The target is an HPt domain-containing protein from Janthinobacterium.

Target sequence: MTQSYLMIAPPVLLAATGDDRELFCSLSQTFLDTAPALLARLEQAAGAGALTAFVHACHTLRGTTMLLGGHELSALLAELERQARRGEPPGAAPLQQVARLFALTCEEVRLSIANFQDIQ

Starting binder sequence: MKKKISKKKLKFIDKLADKAEDFLEKEVKKAIKNFLKKLEKNDDDDSEDDVYDEFIEALDEIEIMGEAFFMWLIVLL

A model of the two together, with the target as the first chain:
């Protein structure tokens, strides 16, 4: 327990790759490359009241954050998804919290990649 | 004739798919074993509903992660 990650748990993704450090870094970078667009779609859908699109964006982003071991962000996304499936649009405060947790998650993902590349 | 994707990239995608399949298979087996084990412990009607709900949640989480793996595979193509 020498690493201090608050938002992600790198062993989760590492285990999913079969302890393949090269694949771990490739998938982590894929998250960084694709997830900002997912968040943007989520925010656009919320602003337009497009609940079906919002549910899909939450679902997709949630899956990737679960693979990163990011249970706090994934739990928030799951709650917002459930509300939207009932026809309840997200409030501004929960959306701001999603964005805050997302930014912290991305920062930690970048750190995890750098830590693996520096060692190997 | 078709060289849209390099042989090295195809090997990488194969490796990703294999690892995703192995991970998901292990998670499903674990979820099933845990479900059955808890059913044996919880013979009462009240706790049986909780055990079933926990199992469904575990399967839902595995499905969501699997979809994300396949989405990442598509991005790598």

All structures and outcomes here are computational predictions, evaluated where the two proteins meet, and none has been measured.

What happens when the binder's Lys19, which lies against the target's Thr17 and Leu23 and hydrogen-bonds to the Thr17 backbone, changes to Thr? Predicted affinity is essentially unchanged. Threonine keeps the packing but loses the hydrogen bond, which suggests that the bond adds little. The starting binder remains the best design so far.

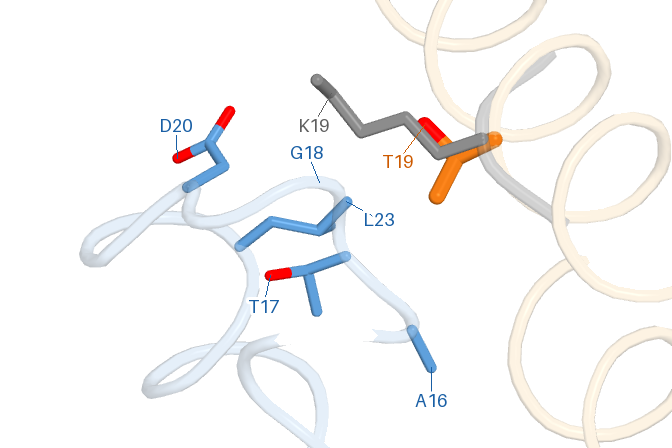
Binder Lys19 to Thr near target Thr17 and Leu23, with the old side chain gray, the new one orange and target residues blue. These views use one predicted model apiece and draw its polar contacts as dashes; only those that persist from model to model count as bonds in the text.

How does Val75 to Gln fare, at a site on the binder's second helix that rests on the target's Thr30 and Thr34? The calculation has no real preference. Glutamine meets the same threonines, while binder Ala68 loses contact with target Leu67. This partly polar patch seems to accept either side chain, and valine stays.

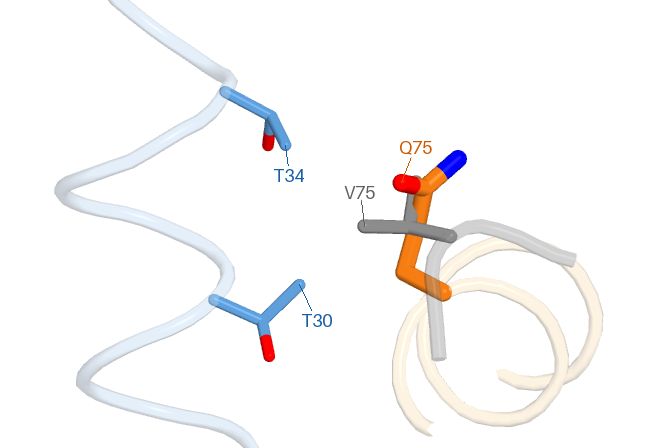
Binder Val75 to Gln, with target Thr30 and Thr34.

The binder's Met71 packs against the target's Thr60, so what follows from Met71 to Thr? The modelled interface deteriorates. Thr71 makes no consistent contact, probably because it is too short to reach where methionine does. Elsewhere, binder Glu61 gains a salt bridge to target Arg62, and binder Lys19 leaves target Leu23. The substitution is dropped.

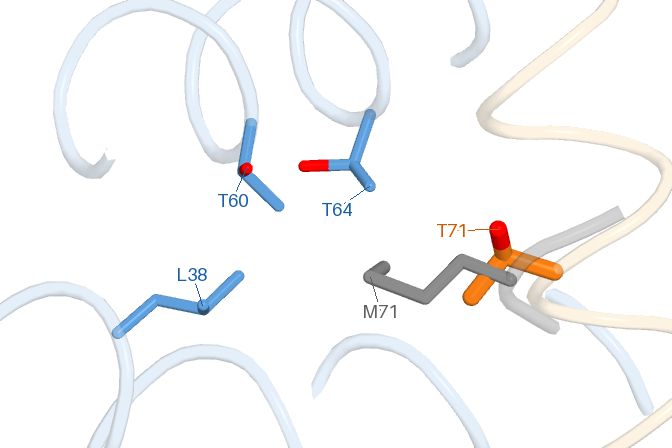
Binder Met71 to Thr, with target Leu38, Thr60 and Thr64.

What does Ile64 to Ala do, where the binder's isoleucine touches the target's His59, Arg62, Gly63 and Met66? Predicted affinity increases, making this the best design so far. Alanine touches only His59, and the hydrogen bond to that histidine passes from binder Glu67 to Glu63. Binder Ala68 loses target Leu67, and binder Asp60 comes near the like-charged target Glu81. A smaller side chain may let the helices settle together more comfortably, even though it touches less of the target.

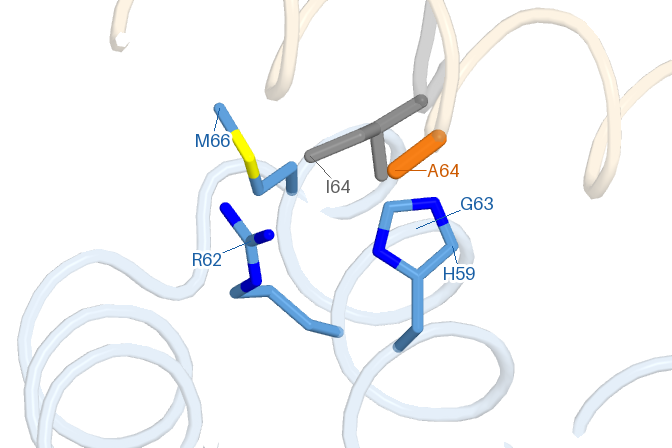
Binder Ile64 to Ala, with target His59, Arg62, Gly63 and Met66.

With Ala64 in place, the binder's Asp60 forms a salt bridge with the target's Arg62 and sits near its Glu81; what comes of Asp60 to Glu? Expected affinity holds about level. Glu60 has no stable partner, so losing an attraction and a repulsion together may roughly cancel out. Aspartate is retained.

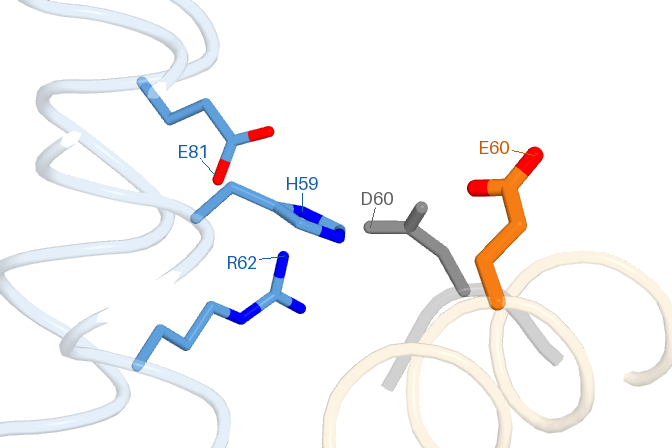
Binder Asp60 to Glu, with target His59, Arg62 and Glu81.

How does the binder respond to Lys19 to Asp together with Ala64 to Leu, where the old residues touch the target's Thr17 and His59, respectively? This design is strongly disfavored by the calculation and is set aside. Asp19 shifts to target Gly18, and Leu64 still meets His59. Among several rearrangements, binder Trp72 gains target Leu13 and Leu68, while binder Glu63 loses its hydrogen bond and Val75 leaves target Thr34. Leucine may crowd position 64, or aspartate may suit the acidic neighborhood of target Asp20 poorly, but their effects cannot be separated.

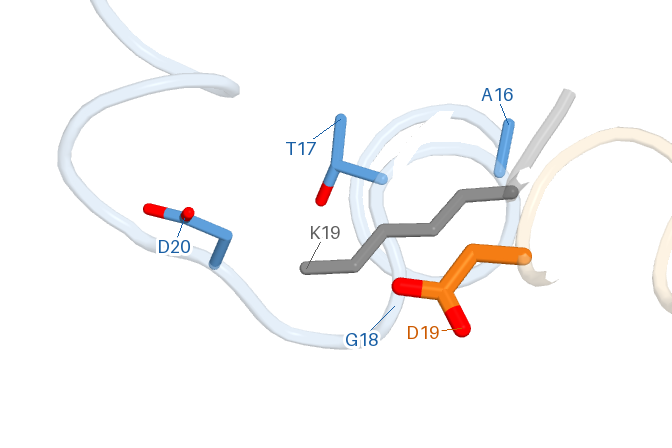
Binder Lys19 to Asp, with target Ala16, Thr17, Gly18 and Asp20.

What about Phe23 to Met with Trp72 to Asn? The binder's Phe23 lies on the target's Ala16 and Leu67, and its Trp72 nestles among the target's Leu27, Thr30, Phe31, Thr64 and Leu67. Predicted affinity decreases sharply, and the pair is discarded. The binder can no longer be placed reliably, so its new contacts are unknown. Small, polar asparagine probably cannot fill the largely nonpolar tryptophan site, though the loss of the phenylalanine ring may also matter.

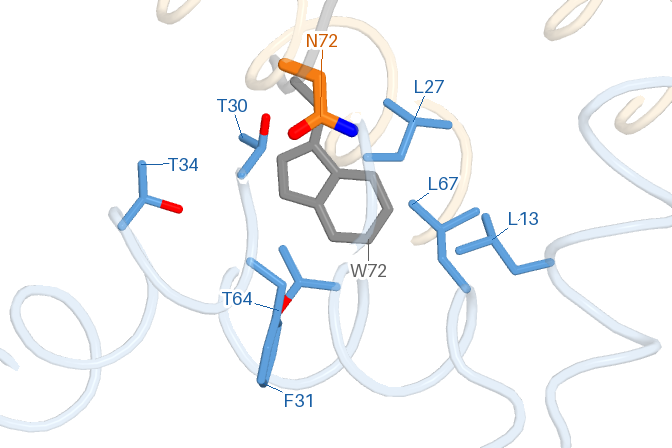
Binder Trp72 to Asn, with target residues including Leu27, Thr30, Phe31, Thr64 and Leu67.

What results from combining Lys19 to Ile, at the binder's contact with target Thr17, and Leu73 to Asn, at a position with no regular target contact? The pair is expected to reduce affinity and is not kept. Ile19 still meets Thr17 and Asn73 has no steady partner, so the contacts do not explain the decline. Asparagine is a poor helix former and might unsettle the binder, but either substitution could be responsible.

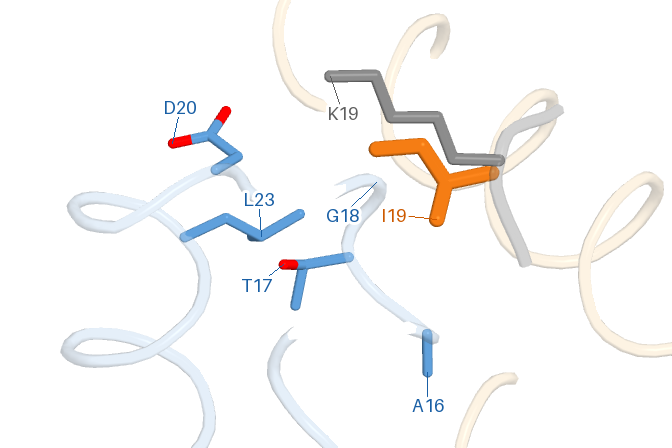
Binder Lys19 to Ile, with target Thr17 and nearby Ala16, Gly18, Asp20 and Leu23.

How do Lys15 to Arg and Glu61 to Asp work out together? In the best design so far, the binder's Lys15 has no lasting target contact, and its Glu61 packs against the target's Met66. The modelled interface improves, and both substitutions are carried forward. Arg15 forms salt bridges with target Asp20 and Glu22, while Asp61 keeps Met66 and adds a salt bridge to target Arg62. Neither charge changes, so better placement of the charged groups is the likely reason, although neither substitution can be credited alone.

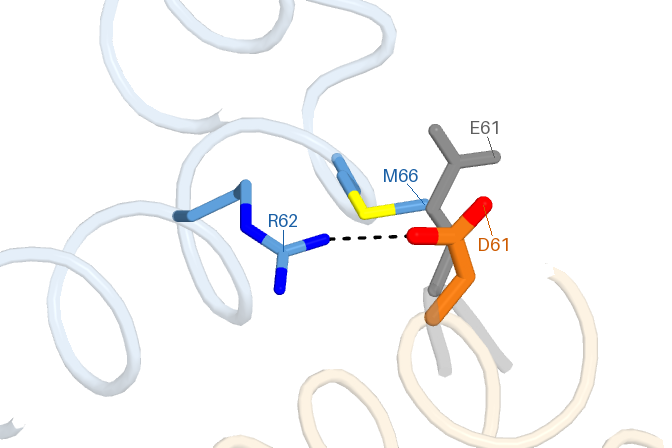
Binder Glu61 to Asp, with target Arg62 and Met66.

What is the effect of Lys19 to Phe with Trp72 to Tyr, when the binder's lysine touches target Thr17 and Gly18 and its tryptophan occupies the site around target Leu27, Phe31 and Leu67? Predicted affinity decreases, so both original residues stay. Phe19 lies on target Ala16 and Thr17, and binder Phe69 loses Ala16. Tyr72 keeps target Leu27, Thr30 and Thr64 but misses Phe31 and Leu67. The smaller ring plausibly underfills the site, though Phe19 may share the blame.

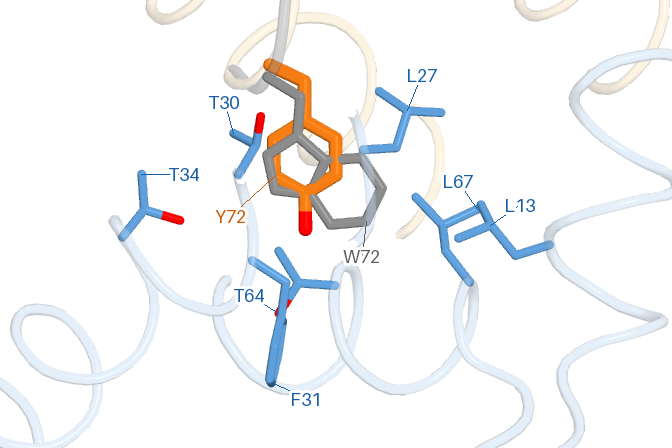
Binder Trp72 to Tyr, with target residues including Leu27, Thr30, Phe31, Thr64 and Leu67.

The binder's Leu76 only grazes the target's Ser26, Leu27 and Thr30; what does Leu76 to Ile bring? The modelled interface is about as good as before. Isoleucine brushes the same residues just as lightly, so branching seems to matter little at this edge. Leucine remains.

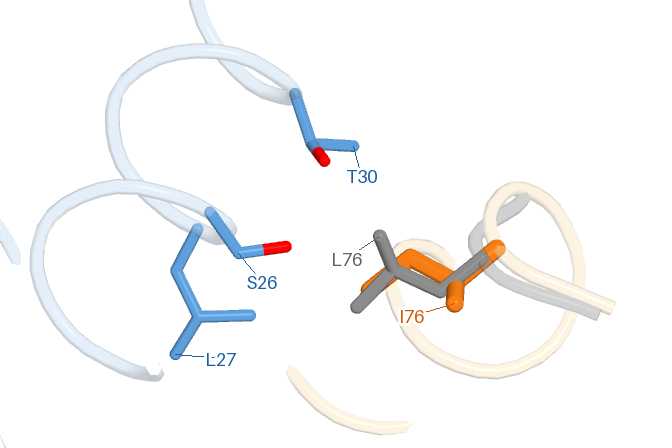
Binder Leu76 to Ile, with target Ser26, Leu27 and Thr30.

What happens with Lys26 to Arg, on the binder's first helix, where the lysine has no consistent target partner? Predicted affinity hardly moves, and the substitution is not adopted. Arg26 hydrogen-bonds to the backbone of target Ala15, and binder Lys19 regains target Leu23. A peripheral hydrogen bond may earn little because water can satisfy the same groups.

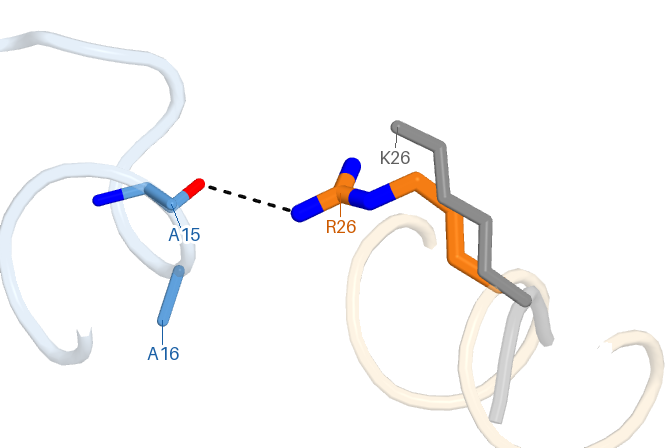
Binder Lys26 to Arg, with target Ala15 and Ala16.

How does the calculation treat Glu63 to Gln, given that the binder's glutamate hydrogen-bonds to the target's His59? It rates the two designs about equally. Glutamine preserves the bond, suggesting that a polar group is enough here and the negative charge is optional. Glutamate is left in place.

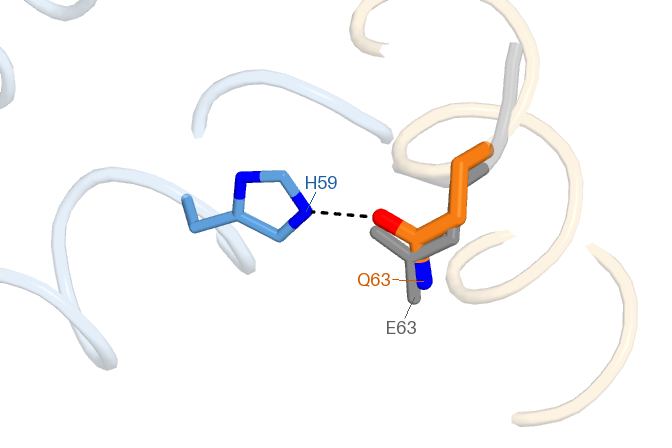
Binder Glu63 to Gln, with target His59.

Where does Ala64 to Ser lead, at the binder position that rests against the target's His59? No clear change in affinity is expected. Serine keeps that contact and is close to alanine in size, which fits the idea that this position favors a small residue. The best design so far keeps alanine.

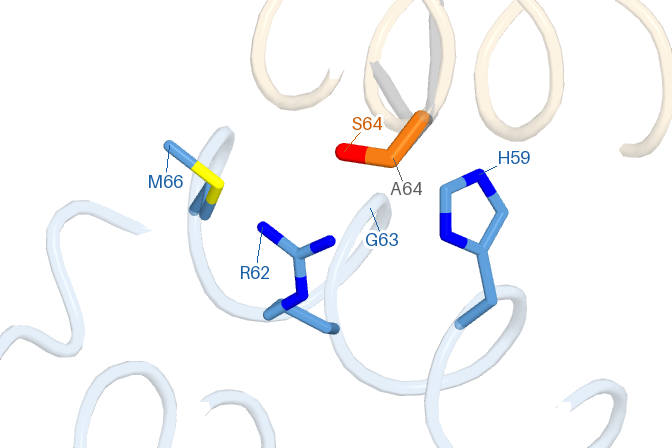
Binder Ala64 to Ser, with target His59, Arg62, Gly63 and Met66.

What follows from Leu36 to Glu, at a position on the binder's first helix that makes no steady contact with the target? The substitution is expected to enhance affinity, and it joins the best design so far. Glu36 does not engage the target either, and binder Phe69 loses its contact with target Ala16. The contacts do not account for the gain, which may arise indirectly through the binder's fold or overall charge.

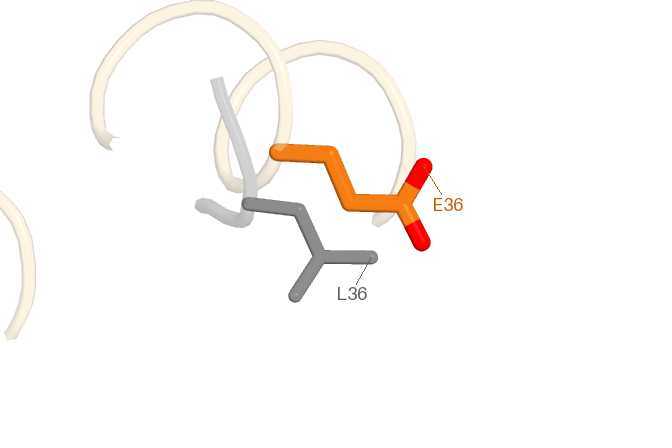
Binder Leu36 to Glu, with no target residue near enough to be drawn.

The binder's Phe12 lies across the target's Glu22, Leu23 and Ser26, so how does Phe12 to Gly fare? It is disfavored by the calculation, and phenylalanine stays. Gly12 has no stable contact, binder Arg15 loses its salt bridge to target Glu22, and binder Leu16 leaves target Leu27, although binder Lys19 regains its hydrogen bond to the target's Thr17 backbone. Removing the ring probably uncovers this patch, and flexible glycine may also loosen the helix.

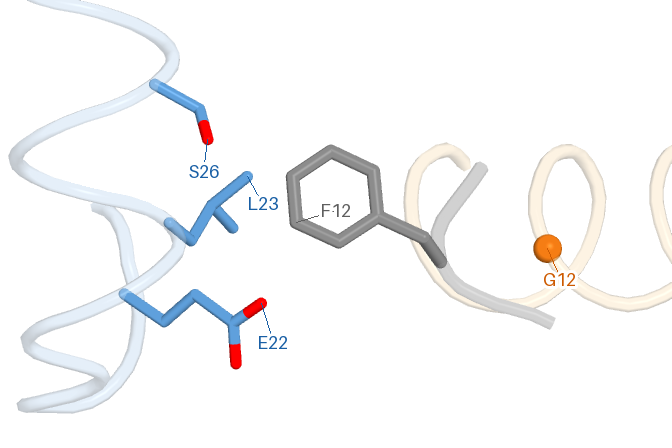
Binder Phe12 to Gly, with target Glu22, Leu23 and Ser26.

The best design overall carries Lys15 to Arg, Leu36 to Glu, Glu61 to Asp and Ile64 to Ala. Its predicted affinity is far higher than that of the starting binder, and its interface is modelled with confidence.

Final binder sequence: MKKKISKKKLKFIDRLADKAEDFLEKEVKKAIKNFEKKLEKNDDDDSEDDVYDEFIEALDDIEAMGEAFFMWLIVLL

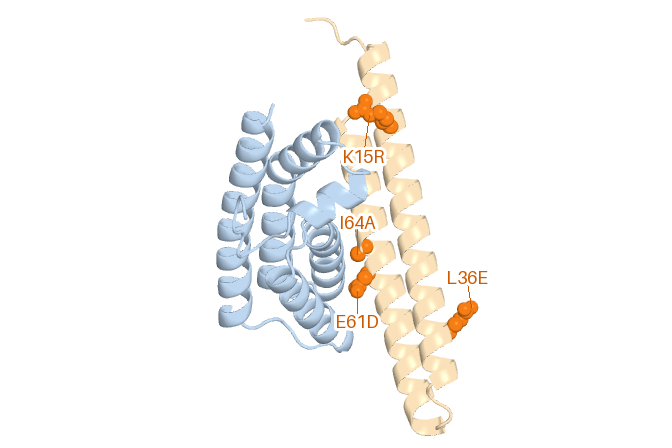
The whole final complex, with the target pale blue, the binder pale orange and the side chains that differ from the start shown as orange spheres.

For this target, the predictions favor a broad nonpolar face spread over both binder helices. At its center, binder Trp72 fills the site formed by target Leu27, Thr30, Phe31, Thr64 and Leu67. Binder Phe12 covers the patch around target Leu23, and the long side chain of binder Met71 reaches target Leu38 and Thr60. Binder Leu16, Phe23, Met65, Ala68 and Phe69 complete the face, though none was tested alone.

Beside the target's His59, the calculation prefers a small residue at binder position 64, either Ala or Ser, and accepts Glu or Gln as a hydrogen-bond partner at 63. Around the rim it favors the combination of binder Arg15, facing target Asp20 and Glu22, and binder Asp61, facing target Arg62. Away from the interface, Glu is preferred to Leu at binder position 36, for reasons that remain unclear. Binder positions 19, 26, 60, 75 and 76 each tolerate the one substitution tried there alone.

The predictions argue against stripping the side chain from binder position 12, shortening Met71 or putting a bulky residue at 64. They also suggest caution in replacing Trp72 or Phe23, or in placing Asp, Ile or Phe at 19, although that evidence comes only from paired substitutions.